Interviewer: The target is the RQC P-site tRNA stabilizing factor from Bacillota: MRLDKYLKTARILKRREAAKELALQSRIWINDRIAKPSSEVHIGDQIRIRFGYRLLEIQVMDIQKQVSKQNAQTLFEVIKEEKIDEED

The starting nanobody, numbered sequentially along its chain, is: EVQLVESGGGLVQPGGSLRLSCAASGRSVSSLSAGWYRQAPGKGRELVAGIIASTGHAGYADSVKGRFTISRDNAKNTLYLQMNSLRPEDTAVYYCAFWESVRIGGTLVRITYWGQGTLVTVSS

Structure prediction before any mutation:
Amino acid sequence: MRLDKYLKTARILKRREAAKELALQSRIWINDRIAKPSSEVHIGDQIRIRFGYRLLEIQVMDIQKQVSKQNAQTLFEVIKEEKIDEED
Amino acid sequence: EVQLVESGGGLVQPGGSLRLSCAASGRSVSSLSAGWYRQAPGKGRELVAGIIASTGHAGYADSVKGRFTISRDNAKNTLYLQMNSLRPEDTAVYYCAFWESVRIGGTLVRITYWGQGTLVTVSS
């Protein structure tokens, strides 16, 4: 599954366009490598996303075409979540 | 400390079945997320099946969906992998793992506990 679709399906991002924008700004990593919107996602992958001054890191635990809002959290597990100050 | 002892590996013909077990001791692992990883020769370690502790949801790699089933028995502190319809490409060392996230200050930290691995060989 494409990275941009996965992030939308897991409801980590509301729109695939947001995932594309972040990836094009080099703000998404898969297994410590800069990711593209079209990058393939597999279970066990560690995805790191920088949202401005926030960092989110998840592990992919399942991949499905569609899930309900209530079940989206079954697709991943949060590894790391923190606030970042770029000057620090 | 957590100690993990895997068993159930071996040599099996294509189309055969094996059941892997991972017995944990030292603490209860019922609150931990769990998974089976495998590492084939010349390749990296990959997650093949996992259970999220908070939801109980099991997820599978596409290569094993419909053939492998992960389960756990909390009373026995044990994780299982039922492997059916085995193929030569399933040949690997299989590792059980349990993990948890703990908050240290403002940072979430993952702690992972690994078994030593059990060899599965699928060959005619």
């Amino acid at each position: 599954m494409r990275l941009d679709k996965y992030l939308k399906t897991a409801r980590i991002l509301k729109r695939r366009e947001a995932a594309k924008e972040l990836a094009l700004q080099s703000r998404i990593w898969i297994n410590d490598r800069i990711a593209k919107p079209s990058s393939e996602v597999h279970i066990g992958d560690q995805i790191r996303i920088r949202f401005g001054y926030r960092l989110l890191e998840i592990q992919v635990m399942d991949i499905q075409k569609q899930v309900s809002k209530q079940n989206a959290q079954t697709l991943f597990e949060v590894i790391k979540e923190e606030k970042i100050d770029e000057e620090d | 400390e957590v100690q993990l002892v895997e068993s159930g590996g071996g040599l099996v013909q294509p189309g055969g079945s094996l059941r892997l077990s991972c017995a944990a001791s030292g603490r209860s692992v019922s609150s931990l997320s769990a998974g089976w990883y495998r590492q084939a020769p010349g390749k990296g370690r990959e997650l093949v099946a996992g259970i999220i502790a908070s939801t109980g949801h099991a997820g599978y790699a596409d290569s094993v969906k419909g053939r492998f089933t992960i389960s756990r028995d909390n009373a026995k502190n044990t994780l299982y992998l039922q492997m059916n319809s085995l193929r030569p490409e399933d040949t690997a060392v299989y590792y059980c793992a349990f993990w948890e996230s703990v908050r240290i200050g403002g940072t979430l930290v993952r702690i992972t506990y690994w078994g030593q691995g059990t060899l599965v060989t699928v060959s005619s």

Designer: All structures and binding effects here are computed, not measured.

Interviewer: What does H57N do to the nanobody?

Designer: His57, in CDR2, hydrogen-bonds to the target's Asp62 and rests against both it and Thr74. The variant ranks far lower, and the model cannot place it reliably. Asparagine can donate a hydrogen bond too, but may lack the ring's reach and surface.

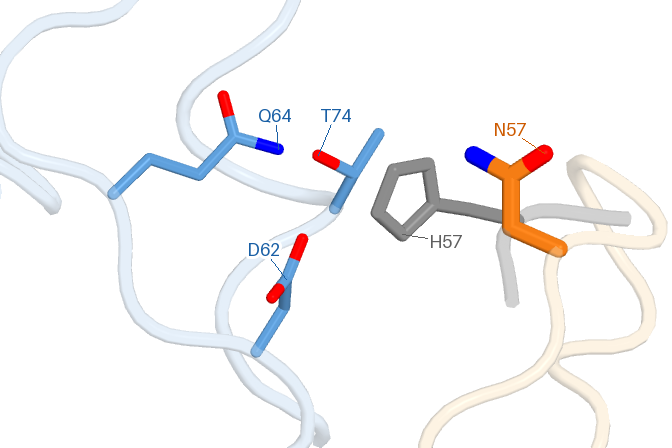
H57N is shown near target Asp62, Gln64 and Thr74, with the old side chain gray, the new one orange and target residues blue. These views use one predicted model apiece and draw its polar contacts as dashes; the discussion ignores those that don't recur across predictions.

Interviewer: And S33P, in CDR1?

Designer: Ser33 hydrogen-bonds to the target's Glu77. With proline, the nanobody is much less likely to bind, by the model, and has no clear docking position. Proline offers no donor for the carboxylate and may also strain the backbone.

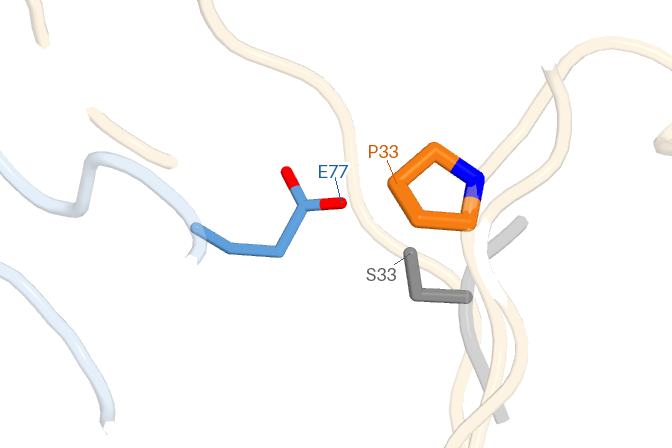
S33P is shown beside target Glu77.

Interviewer: What about G59V with W99L?

Designer: Gly59, in CDR2, grazes the target's Ile43, Met61 and Asp62. Trp99, in CDR3, lies against Met61 and hydrogen-bonds to Glu77. The pair comes out far behind in the prediction, with no dependable complex. Valine adds bulk and leucine removes a donor, so either could be responsible.

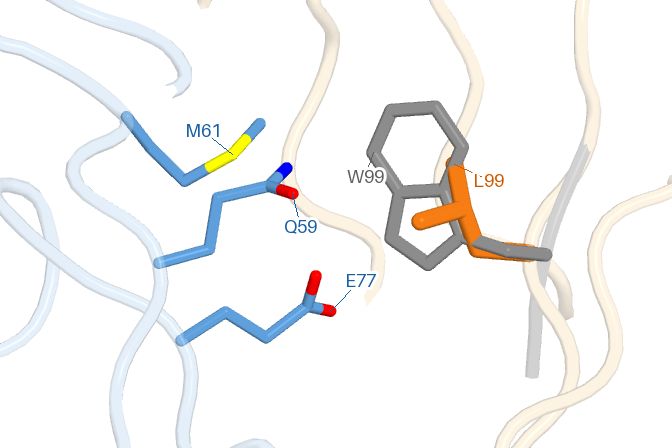
W99L is shown near target Gln59, Met61 and Glu77, with the variant laid onto the template's pose.

Interviewer: How does T55P fare?

Designer: Thr55, in CDR2, leans on the target's Thr74. This variant is a poorer predicted binder. Proline keeps that contact, but the nanobody's framework residue Ala61 loses touch with target Ile43. A stiffer loop may shift how the whole domain sits.

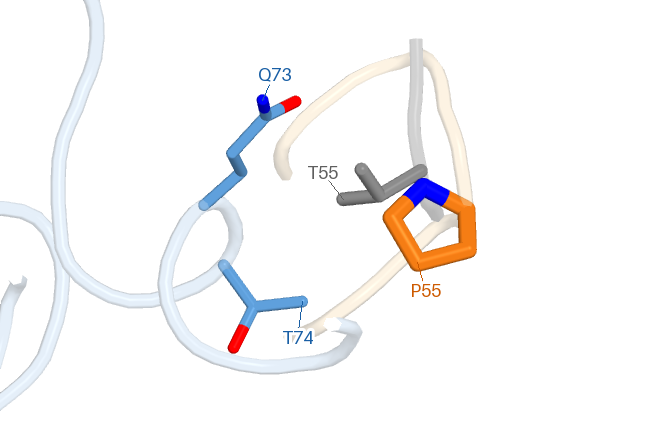
T55P is shown near target Gln73 and Thr74.

Interviewer: And A58P, in the same loop?

Designer: Ala58 only brushes the target's Asp62. The variant ranks lower. Proline brushes Asp62 too, while the nanobody's distant Leu108 loses contact with target Lys80, which suggests an indirect effect through the backbone.

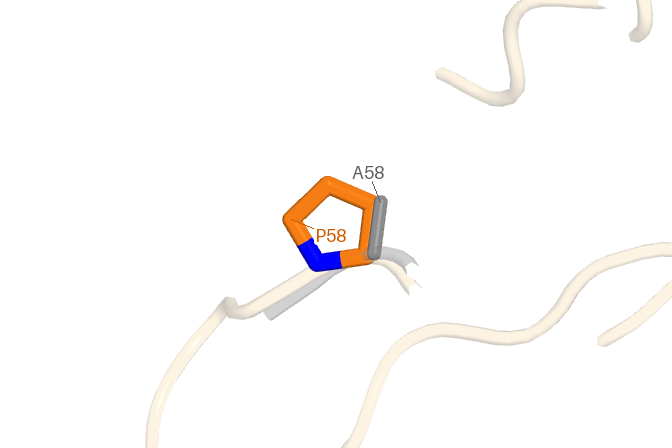
A58P is shown, with no target residue close enough to draw.

Interviewer: What happens with H57Q?

Designer: This again replaces the histidine that meets target Asp62 and Thr74. The result is a much poorer predicted binder, with its placement unresolved. Glutamine reaches farther than asparagine, so length alone seems insufficient, and the ring's shape probably matters.

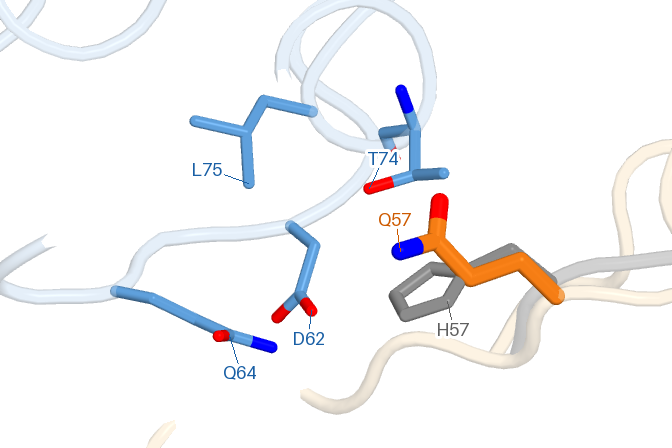
H57Q is shown near target Asp62, Gln64, Thr74 and Leu75, with the variant laid onto the template's pose.

Interviewer: What about S33R together with S101G?

Designer: Ser33 supplies its hydrogen bond to target Glu77, and Ser101, in CDR3, skims target Val78 and Ile79. The variant ranks far lower and finds no convincing fit. Arginine complements glutamate in charge but may be too large here, while glycine could loosen CDR3. Their effects cannot be separated.

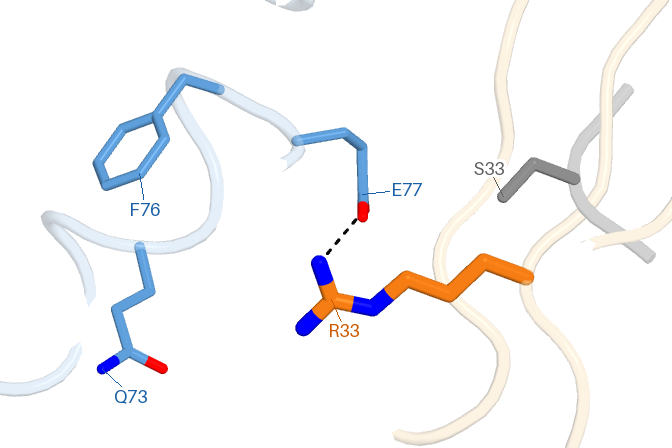
S33R is shown near target Gln73, Phe76 and Glu77.

Interviewer: And T55I with L108D?

Designer: Thr55 touches the target's Thr74, and Leu108, in CDR3, lies against its Val78 and Lys80. This variant comes out ahead in the prediction and becomes the template, the design that further substitutions build on. Ile55 reaches Gln73 as well as Thr74, while Asp108 keeps only Lys80. The nanobody's His57 no longer rests against Asp62, though their hydrogen bond remains.

Isoleucine keeps threonine's branched shape and adds nonpolar surface, which may suit this helical patch. Aspartate could complement the lysine's charge, but no salt bridge appears. Neither substitution can take the credit alone.

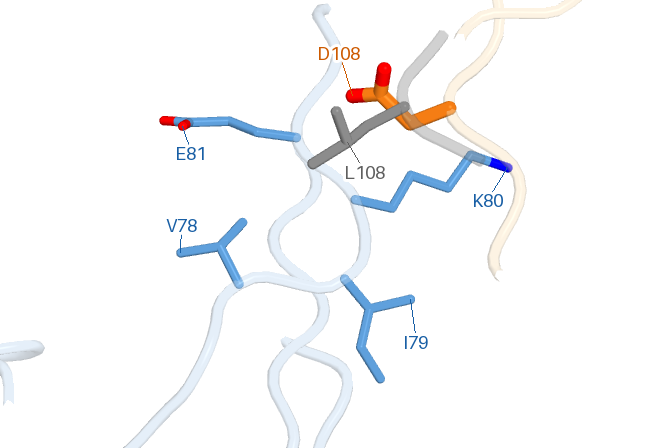
L108D is shown near target Val78, Ile79, Lys80 and Glu81.

Interviewer: From that template, what do I55L and H57K do together?

Designer: Ile55 contacts the target's Gln73 and Thr74, while His57 bonds to Asp62 and touches Thr74. By the model, the variant is far less likely to bind, and its position is uncertain. Losing histidine is the likelier cause, given the earlier substitutions there, although leucine's different branching could contribute.

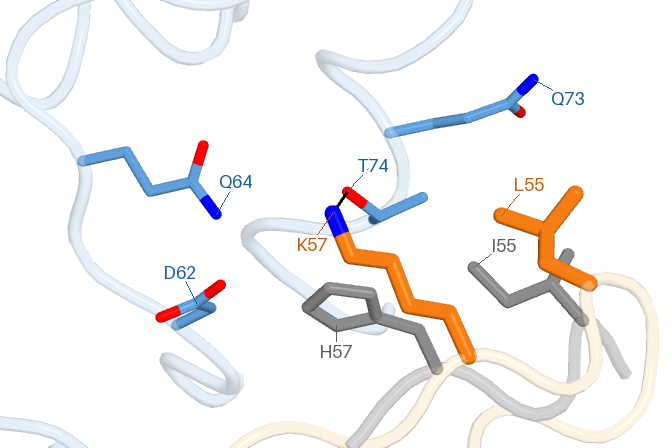
H57K and I55L are shown near target Asp62, Gln64, Gln73 and Thr74.

Interviewer: How about W99Y with S101G?

Designer: Trp99 covers target Met61 and bonds to Glu77, and Ser101 lightly touches Val78 and Ile79. The combination falls far behind in the prediction, without a trustworthy arrangement. Tyrosine is an aromatic donor too, but its geometry differs from tryptophan's. The glycine could equally be responsible.

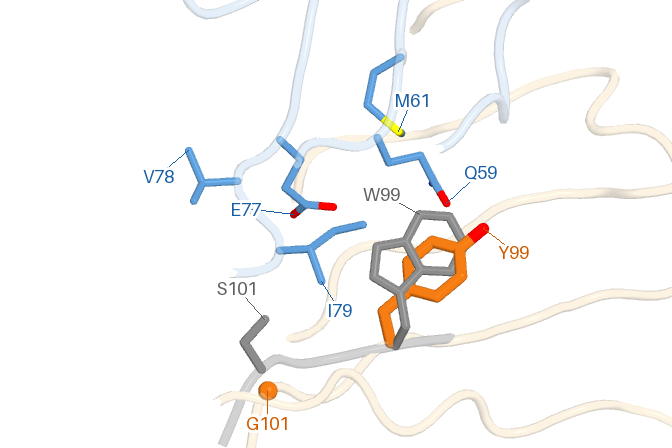
W99Y and S101G are shown near target Gln59, Met61, Glu77, Val78 and Ile79, with the variant laid onto the template's pose.

Interviewer: What does G59V do by itself?

Designer: Gly59 makes only glancing contact with target Ile43, Met61 and Asp62. Valine gives a much poorer predicted binder that the model cannot dock with confidence. There may be no room for a branched side chain. This substitution could therefore explain the earlier result with W99L, leaving that leucine's effect unknown.

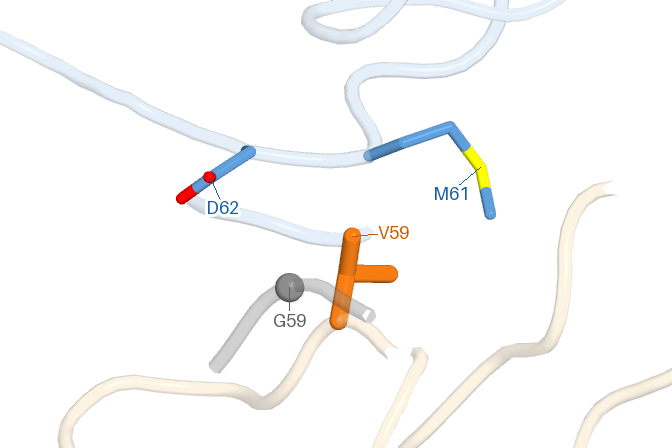
G59V is shown near target Met61 and Asp62.

Interviewer: And D108M?

Designer: Asp108 sits against the target's Lys80. The variant ranks higher and becomes the template. Met108 touches the same residue, so the contacts alone don't explain the gain. Flexible methionine may fit along the lysine's hydrocarbon stem, and a negative charge is apparently unnecessary.

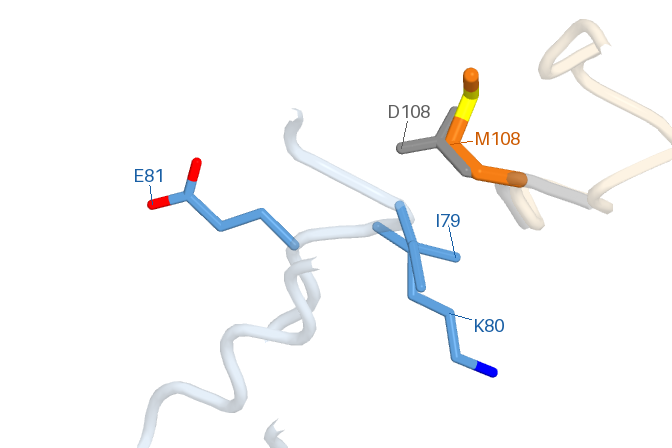
D108M is shown near target Ile79, Lys80 and Glu81.

Interviewer: What about I52P?

Designer: Ile52, in CDR2, bridges the target's Met61 and Thr74. Proline leaves the nanobody much less likely to bind, by the model, with no settled orientation. It probably covers less of that surface and may distort the loop carrying Ile55 and His57.

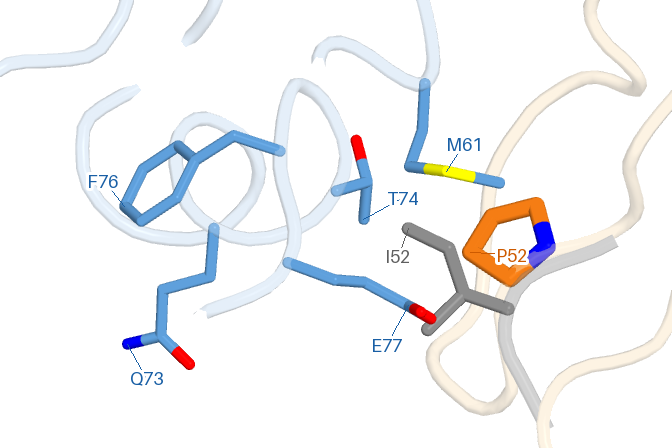
I52P is shown near target Met61, Gln73, Thr74, Phe76 and Glu77.

Interviewer: How do W99R and M108L fare together?

Designer: Trp99 engages target Met61 and Glu77, and Met108 lies along Lys80. The pair ranks far lower, and no reliable complex emerges. Leu108 is compatible with docking in the starting design, so suspicion falls on arginine, which may cover Met61 poorly. Still, no variant changes Trp99 alone.

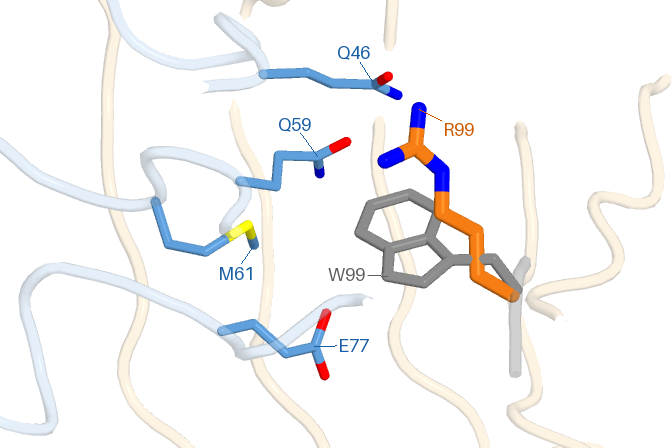
W99R is shown near target Gln46, Gln59, Met61 and Glu77, with the variant laid onto the template's pose.

Interviewer: And S33F?

Designer: Ser33 still hydrogen-bonds to target Glu77. The variant comes out far behind in the prediction and lacks a credible placement. Phenylalanine brings bulk and no donor. Taken with proline and arginine, this suggests that the site suits a small polar residue.

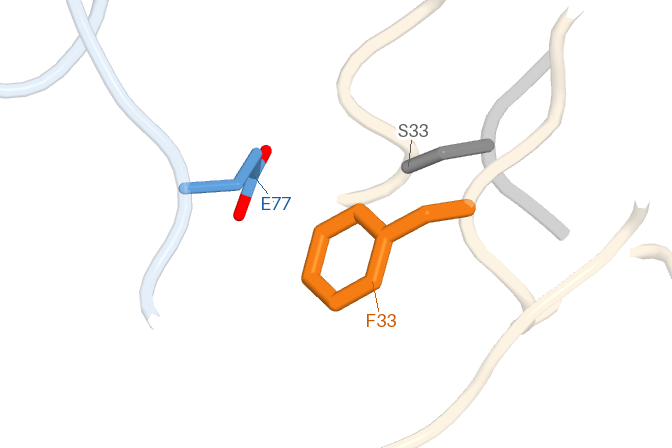
S33F is shown beside target Glu77.

Interviewer: What does I55E do?

Designer: Ile55 rests on the target's Gln73 and Thr74. With glutamate, the nanobody is a far poorer predicted binder, and the model cannot say where it sits. Burying a charge against these neutral residues is probably costly.

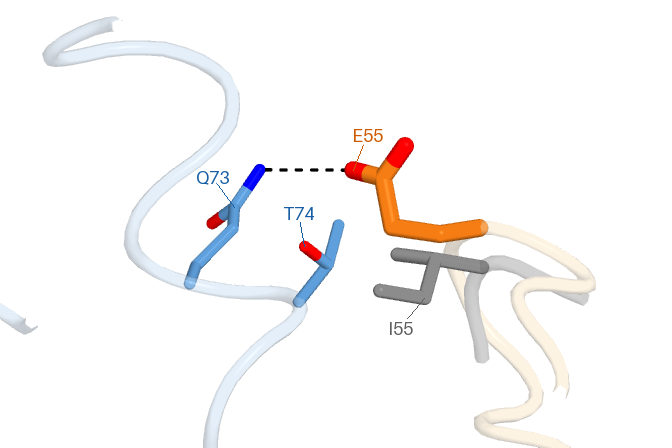
I55E is shown near target Gln73 and Thr74.

Interviewer: Which design ranks highest overall?

Designer: The template carrying T55I and L108M, the latter reached by way of aspartate. It ranks higher than the start, with a moderately confident predicted interface. Its sequence is: EVQLVESGGGLVQPGGSLRLSCAASGRSVSSLSAGWYRQAPGKGRELVAGIIASIGHAGYADSVKGRFTISRDNAKNTLYLQMNSLRPEDTAVYYCAFWESVRIGGTMVRITYWGQGTLVTVSS

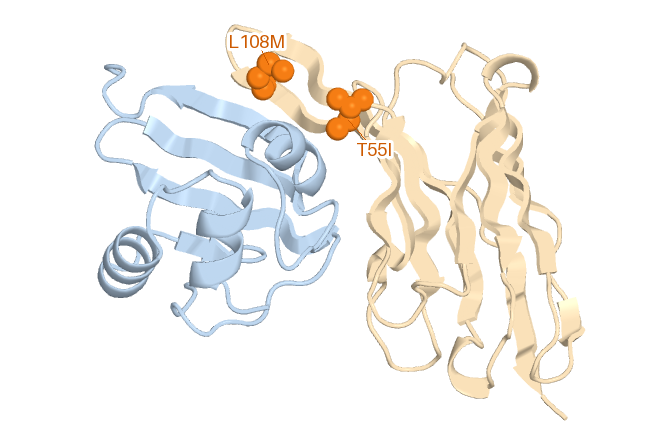
The whole final complex is shown with the target pale blue, the nanobody pale orange and the side chains that differ from the start as orange spheres.

Interviewer: So what does this target want from a binder?

Designer: The predictions favor hydrogen-bond donors of the right shape facing its acidic residues: small Ser33 for Glu77 and the His57 ring for Asp62. Trp99 also bonds to Glu77 and covers Met61, though the evidence for it comes from paired substitutions. They favor nonpolar contacts too, with Ile52 across target Met61 and Thr74, branched Ile55 against Gln73 and Thr74, and Met108 along Lys80.

In support, the nanobody's Ser101 bonds to the backbone of target Ile79, and Arg110 bonds to Gln59 and touches Ile79. Its framework residues Leu47 and Ala61 meet target Ile43, and Lys65 bonds to the backbone of Ile63. Of these, only Ser101 is varied, and never alone.

On the nanobody, the predictions argue against proline at 33, 52, 55 or 58, bulk at 33 or 59, a negative charge at 55, and trading His57 for another polar side chain.